An arginine on a helix of the target, reaching toward a glutamate of the antibody, is the landmark of this site. The target is tRNA 2-thiouridine synthesizing protein A from Candidatus Competibacteraceae, and the binder is an antibody Fv. Every structure and outcome here is a computed prediction, and none rests on a binding measurement.

Target sequence: MNAAHDPIHTLDLSGLVCPLPLLKTKQAMAKMAAGEVIRVIATDKSVVIDFRVFIDRFGHELIEFSEADEHFVFVLRKALAS

Starting Fv: VH: DVQLQESGPGLVKPSQSLSLTCSVTGYSITSSGIWNWIRQFPGNKLEWMGYIYADDFTVYNPSLKNRVSITRDTSKNQFFLKLNSVTAEDTARYYCTREKRYIGYWGQGTLVTVSA VL: DIVMTQSQKFMSTSVGDRVSITCKASQNLFNDLAWYQQKPGQSPKLLIYSVSTRHTGVPDRFTGSGSGTDFTLTINNMKSEDLADYFCQQGLIEPLTFGAGTKLELK

The two are predicted to dock like this:
Amino acid sequence: MNAAHDPIHTLDLSGLVCPLPLLKTKQAMAKMAAGEVIRVIATDKSVVIDFRVFIDRFGHELIEFSEADEHFVFVLRKALAS
Amino acid sequence: DVQLQESGPGLVKPSQSLSLTCSVTGYSITSSGIWNWIRQFPGNKLEWMGYIYADDFTVYNPSLKNRVSITRDTSKNQFFLKLNSVTAEDTARYYCTREKRYIGYWGQGTLVTVSA
Amino acid sequence: DIVMTQSQKFMSTSVGDRVSITCKASQNLFNDLAWYQQKPGQSPKLLIYSVSTRHTGVPDRFTGSGSGTDFTLTINNMKSEDLADYFCQQGLIEPLTFGAGTKLELK
Repeated sequence: MNAAHDPIHTLDLSGLVCPLPLLKTKQAMAKMAAGEVIRVIATDKSVVIDFRVFIDRFGHELIEFSEADEHFVFVLRKALAS
Repeated sequence: DVQLQESGPGLVKPSQSLSLTCSVTGYSITSSGIWNWIRQFPGNKLEWMGYIYADDFTVYNPSLKNRVSITRDTSKNQFFLKLNSVTAEDTARYYCTREKRYIGYWGQGTLVTVSA
Repeated sequence: DIVMTQSQKFMSTSVGDRVSITCKASQNLFNDLAWYQQKPGQSPKLLIYSVSTRHTGVPDRFTGSGSGTDFTLTINNMKSEDLADYFCQQGLIEPLTFGAGTKLELK
């Protein structure tokens, strides 16, 4: 889970529905430096495909994905220079 | 070197369907990236129509009111646009594109005229 | 939908000039802004993405700037091959939207 003591950005988007989870994740990541990590929590089922499109599209690294009790957790590392 | 080429009828009658093909060479459409259709109207206005992604996941511009569908044939390395119930207002140059972070690859575009 | 406004449809210019093309978004884009160049008879070509990052092969006389809702494409030392239409585009929220374009013309 937390692999280091470095701060992880955390974004809880529970209860939000498409397109807000992706929009808010993009907004948060726009403020992050390359290589920084964000943990995103969401409950809308659409995030599973929306985030996979987003991650692939922008070349971010999916460190961890989990699903339990209709909660979805994505841990992403922001892409380094392309 | 990725290349995209649009093809299809240049003239379509009102109320019929517009069908276009994007043939892709130099890159597999099953690889990373997003495959868009974008049209350009007389007067230069650009409109994003939608895209297709892995596992045939699609997203469409709501302005097209469910008239649009995008599909693909991975064995031919092609993806397709269908636009139903066309009117003269659908007259435009239609482009297929590949997007990864930005829309970096554009086809030449094909002009489609909707006229009786 | 996010509305992208390019207030000048035409701009007259001369070779060697510094030209600035503006684009205003109806809401904060958080740097998800690109510029495209389109010459007559050609498809659009990407110039700049993420507000200020030049695409590979784009001359350094093209610079992008701005933040939030207000963005500018600047061409320093205008060359004849830069005569074209220029479009801004937001990628923050689907549907993706473009400005109406600004055409550069010779005086």

Numbering is sequential along each chain. Antibody residues carry the prefix VH or VL, and those without a prefix belong to the target. The landmark arginine is R57, and its salt-bridge partner is VH E99. Each design makes one change to the parent sequence, meaning the best sequence so far, and is compared with it.

We begin in CDR-H3 with VH R101A. The arginine rests against F58 and shares a backbone-to-backbone hydrogen bond with R57. The design scores far below the parent sequence and yields no reliable model of the complex. Alanine can form the same backbone bond, so the loss probably comes from removing the long, charged side chain.

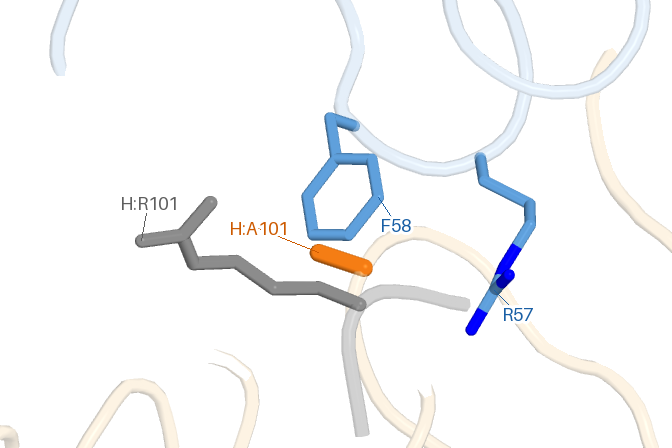
VH R101A near R57 and F58, with the old side chain in gray, the new one in orange and target residues in blue. Here and below, any dashes link polar atoms that lie close in one sampled model; a bond that most other predictions lack is treated as absent in the text.

VL L96Y changes a CDR-L3 leucine that only grazes R57. It ranks far worse, and the Fv can no longer be placed on the target with confidence. So light a contact hardly explains the drop. This position usually lies where VH meets VL, and a bulky ring may disturb their fit.

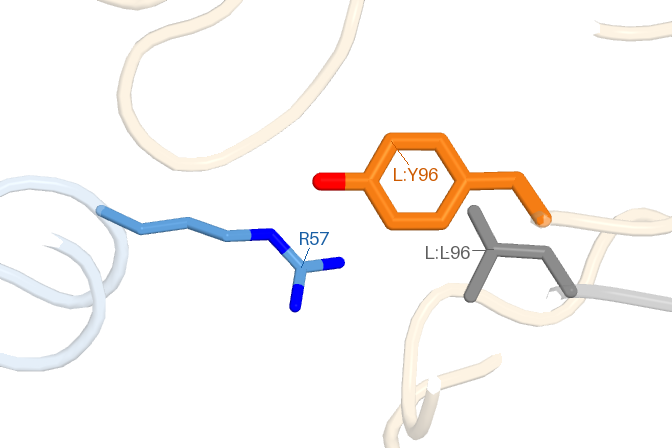
VL L96Y shown with R57.

In CDR-H1, VH I34L alters a side chain that lies against V53 and R57. The change is predicted to be neutral, and isoleucine stays. Leucine touches the same residues, suggesting that either shape of this hydrocarbon side chain will serve.

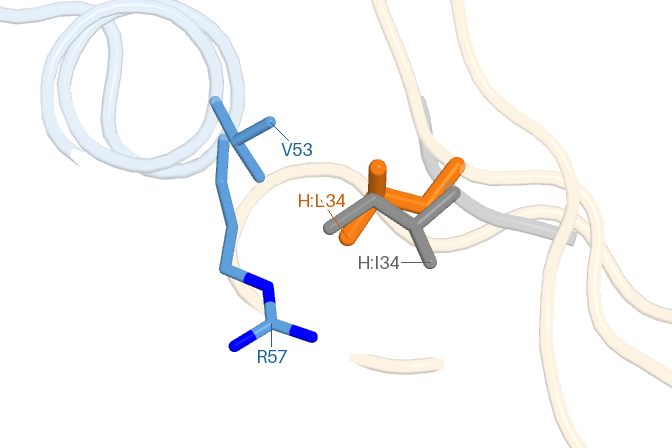
VH I34L beside V53 and R57.

VH F57V replaces the CDR-H2 phenylalanine that covers I49 and V53. This design underperforms badly in silico, with no dependable binding orientation. Valine is still hydrophobic, but it is probably too short to span this nonpolar stretch of helix.

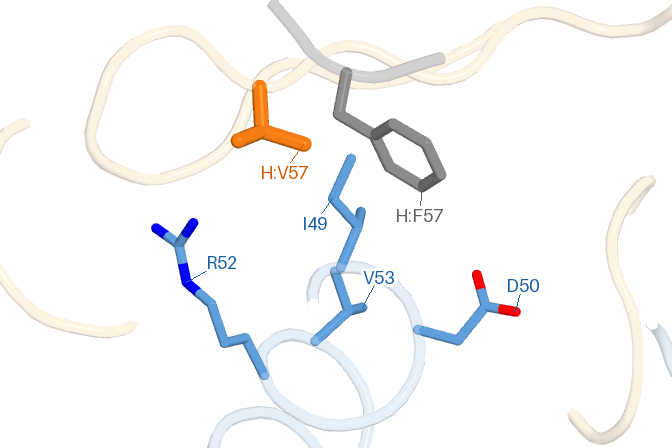
VH F57V with I49, D50, R52 and V53.

In the same loop, VH Y53T exchanges a tyrosine that packs against V53 and D56 and hydrogen-bonds to D56. The result is expected to be a much weaker binder, and its placement is uncertain. Threonine has a hydroxyl too, but presumably lacks the ring's reach and packing surface.

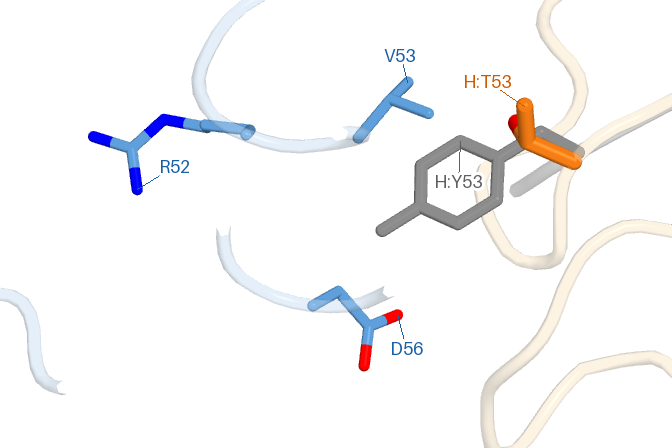
VH Y53T, overlaid on the earlier design's pose, with R52, V53 and D56.

VL G91T adds a side chain in CDR-L3, where glycine hydrogen-bonds to K26 through its backbone. The design ranks worse and is set aside. The backbone bond survives, VL I93 gains contact with P19, and VL E94 forms a salt bridge with R57, so the contacts do not explain the decline. Threonine adds no contact of its own, and its polar, beta-branched side chain may fit poorly here.

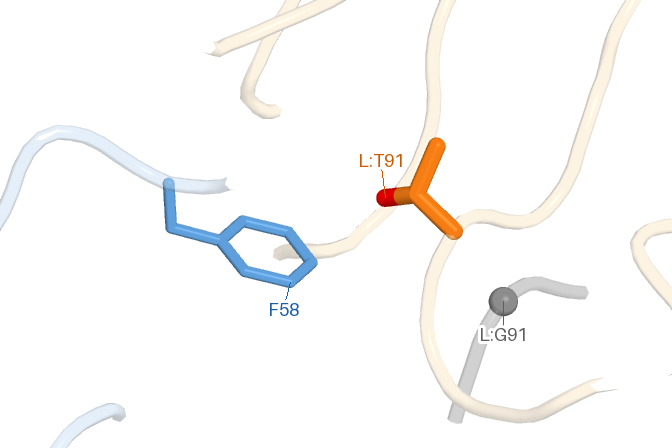
VL G91T next to F58.

VH R101E reverses the charge of the arginine that lies on F58 and bonds to the R57 backbone. The change is predicted to be strongly deleterious, and no convincing complex emerges. Together with the alanine result, this suggests that a fairly long polar side chain cannot simply stand in for arginine.

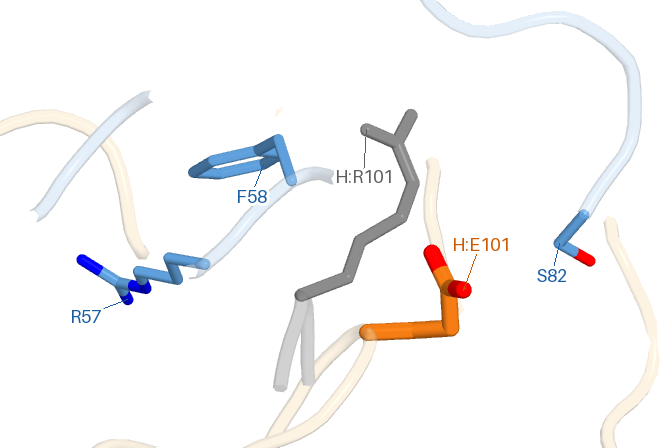
VH R101E, superimposed on the earlier design's pose, with R57, F58 and S82.

In CDR-L1, VL F30R replaces a ring that leans on Q27. It scores far below the parent sequence, leaving the binding geometry unresolved. A flat packing surface is lost, and a positive charge near K26 may be unwelcome as well.

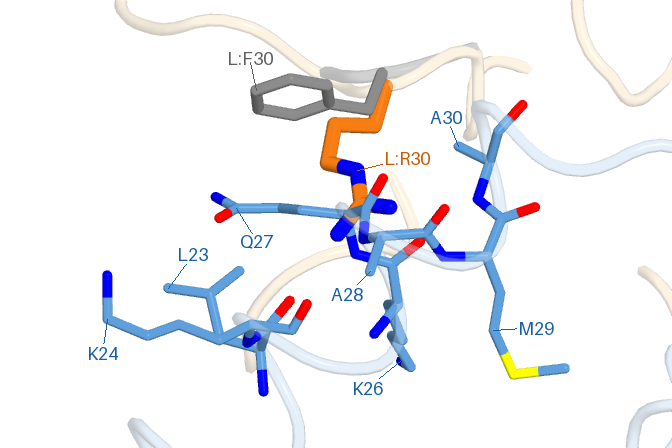
VL F30R, placed on the earlier design's pose, with L23, K24 and the stretch from K26 to A30.

Next door, VL N31E changes an asparagine with no consistent contact to the target. The design outperforms the parent sequence in silico and takes its place. Glutamate packs against A30 and forms a salt bridge with K78, on a target strand. Its extra length and negative charge probably let it use a lysine that asparagine leaves unpaired.

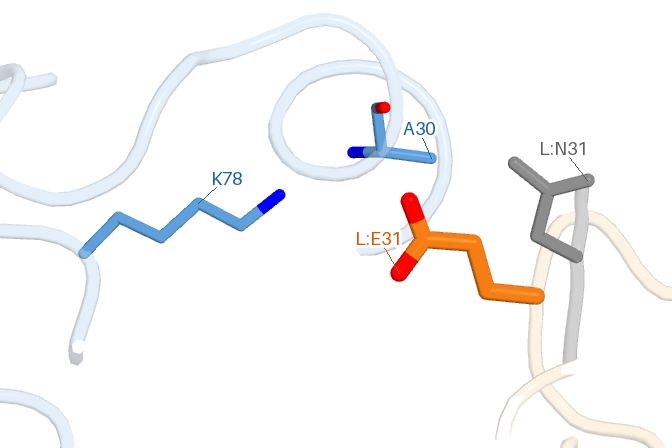
VL N31E with A30 and K78.

On this background, VH Y53S revisits the tyrosine that contacts V53 and hydrogen-bonds to D56. It ranks worse, and tyrosine is retained. Serine only brushes V53, and VL E31 loses its contact with A30. New packing by VH Y51 on V53, VH F57 on R52 and VH E99 on R57 evidently does not compensate. As with threonine, a small hydroxyl-bearing residue seems unable to replace the ring.

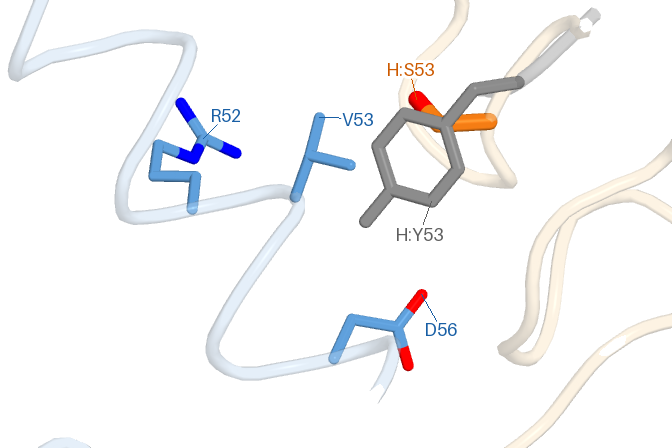
VH Y53S with R52, V53 and D56.

VL L92Y alters a CDR-L3 leucine that sits against L23 and K26 and makes a backbone hydrogen bond to K26. The change is predicted to be beneficial and joins the parent sequence. Tyrosine preserves those contacts and adds a hydrogen bond to Q27, the likeliest source of the gain. The VH side also adjusts: VH I34 gains packing against V53 and D56, and VH Y51 against V53, while VH K100 loses its hydrogen bond to the D56 backbone.

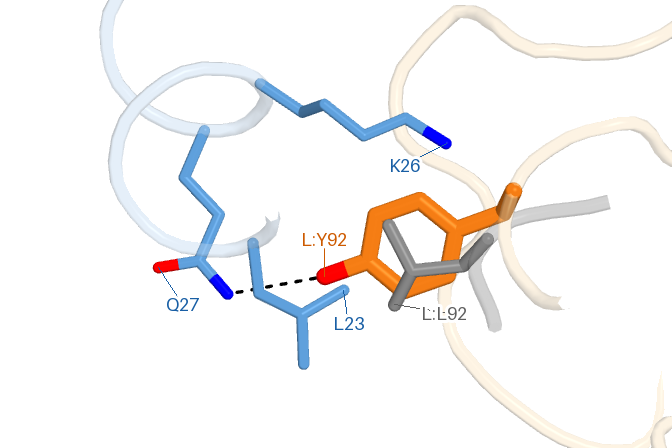
VL L92Y with L23, K26 and Q27.

VH R101Y puts an aromatic residue in place of the CDR-H3 arginine. In the current parent sequence, that arginine packs on F58, makes backbone-to-backbone hydrogen bonds with D56 and R57, and also bonds to the backbones of L80 and S82. The design is expected to be a far weaker binder. Tyrosine keeps the R57 bond and lies against F58 and G59, but the bonds to D56, L80 and S82 disappear. Arginine's ability to donate hydrogen bonds to the target's C-terminal tail may be what alanine, glutamate and tyrosine all fail to match.

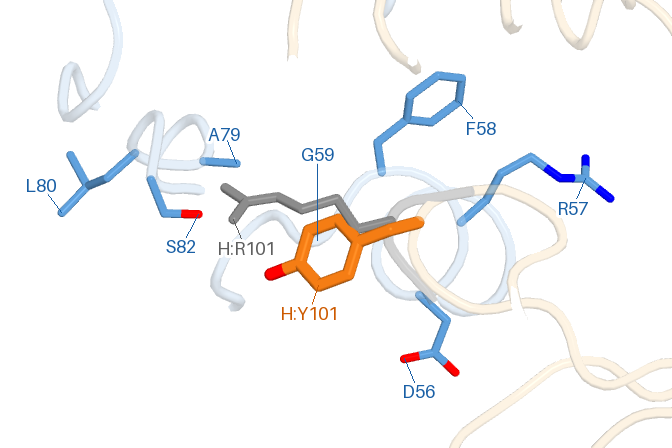
VH R101Y with D56, R57, F58, G59, A79, L80 and S82.

VL G91L returns to the glycine whose backbone bonds to K26. This design scores above the parent sequence and is carried forward. Leucine keeps the bond and adds packing against R57 and F58. Since threonine ranks worse than glycine, merely having a side chain is not enough. The position appears to favor a nonpolar one long enough to reach those residues.

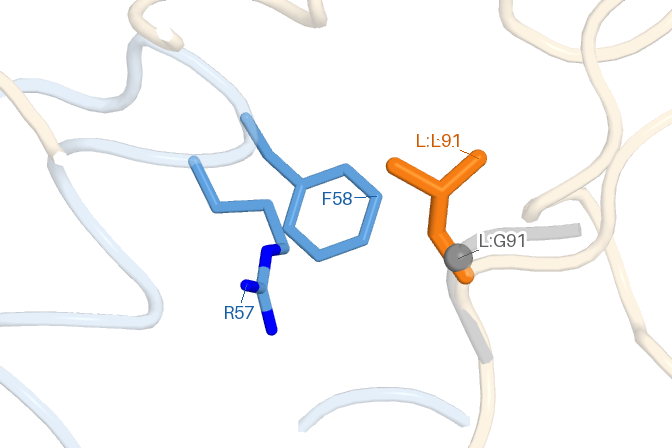
VL G91L with R57 and F58.

VL F30Y adds a hydroxyl to the CDR-L1 ring, which now touches both Q27 and A30. The design ranks about level with the parent sequence, so phenylalanine remains. Tyrosine makes the same contacts and no new hydrogen bond. Set beside the arginine result, this suggests that the ring is the useful feature.

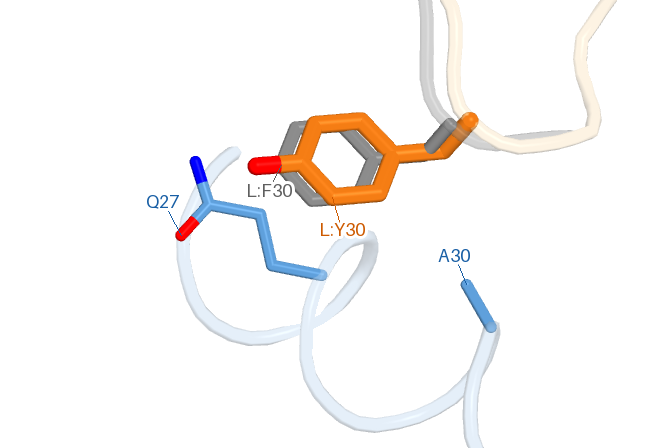
VL F30Y with Q27 and A30.

VL I93L changes the CDR-L3 isoleucine that rests on L23. The predicted effect is neutral, and the change is not adopted. Leucine also contacts L23, so this spot seems indifferent to where the side chain branches.

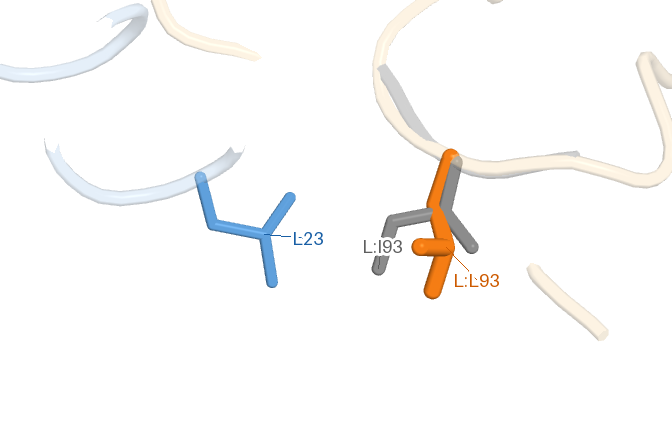
VL I93L beside L23.

The best design overall is VL N31E + G91L + L92Y, with VH unchanged. It ranks far better than the starting Fv, and its interface is predicted with confidence.

Best sequence: VH: DVQLQESGPGLVKPSQSLSLTCSVTGYSITSSGIWNWIRQFPGNKLEWMGYIYADDFTVYNPSLKNRVSITRDTSKNQFFLKLNSVTAEDTARYYCTREKRYIGYWGQGTLVTVSA VL: DIVMTQSQKFMSTSVGDRVSITCKASQNLFEDLAWYQQKPGQSPKLLIYSVSTRHTGVPDRFTGSGSGTDFTLTINNMKSEDLADYFCQQLYIEPLTFGAGTKLELK

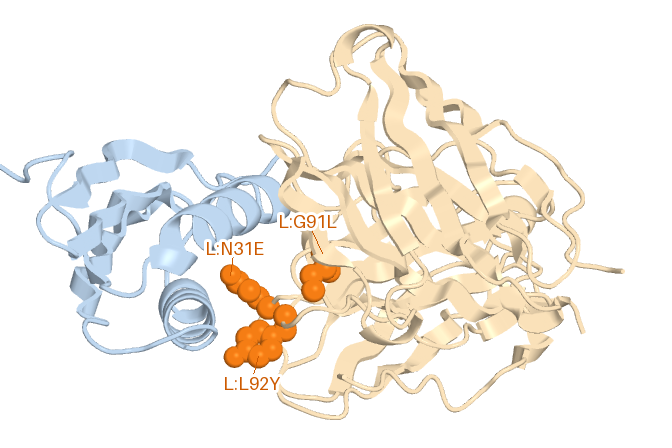
The whole final complex, with the target in pale blue, the Fv in pale orange and the side chains that differ from the start as orange spheres.

Around the target helix bearing R57, the predictions favor large rings at VH Y53 and VH F57 to cover I49 and V53, with the tyrosine also bonding to D56. They favor arginine at VH 101, which links the end of that helix to the C-terminal tail, and leucine at VL 91 against R57 and F58. Along the helix running through L23 and A30, they favor tyrosine at VL 92 and either phenylalanine or tyrosine at VL 30. Isoleucine and leucine do about equally well at VH 34 and VL 93.

Charge pairing completes the modelled interface, with glutamate at VL 31 favored for reaching K78. VH E99 and VL E94 pair with R57, VH D55 with R52, VL D32 with K26, and VH K100 with D56, although none of these positions is varied here. The predictions argue against small residues in place of the CDR-H2 rings, against alanine, glutamate or tyrosine at VH 101, and against arginine at VL 30, threonine at VL 91 and tyrosine at VL 96.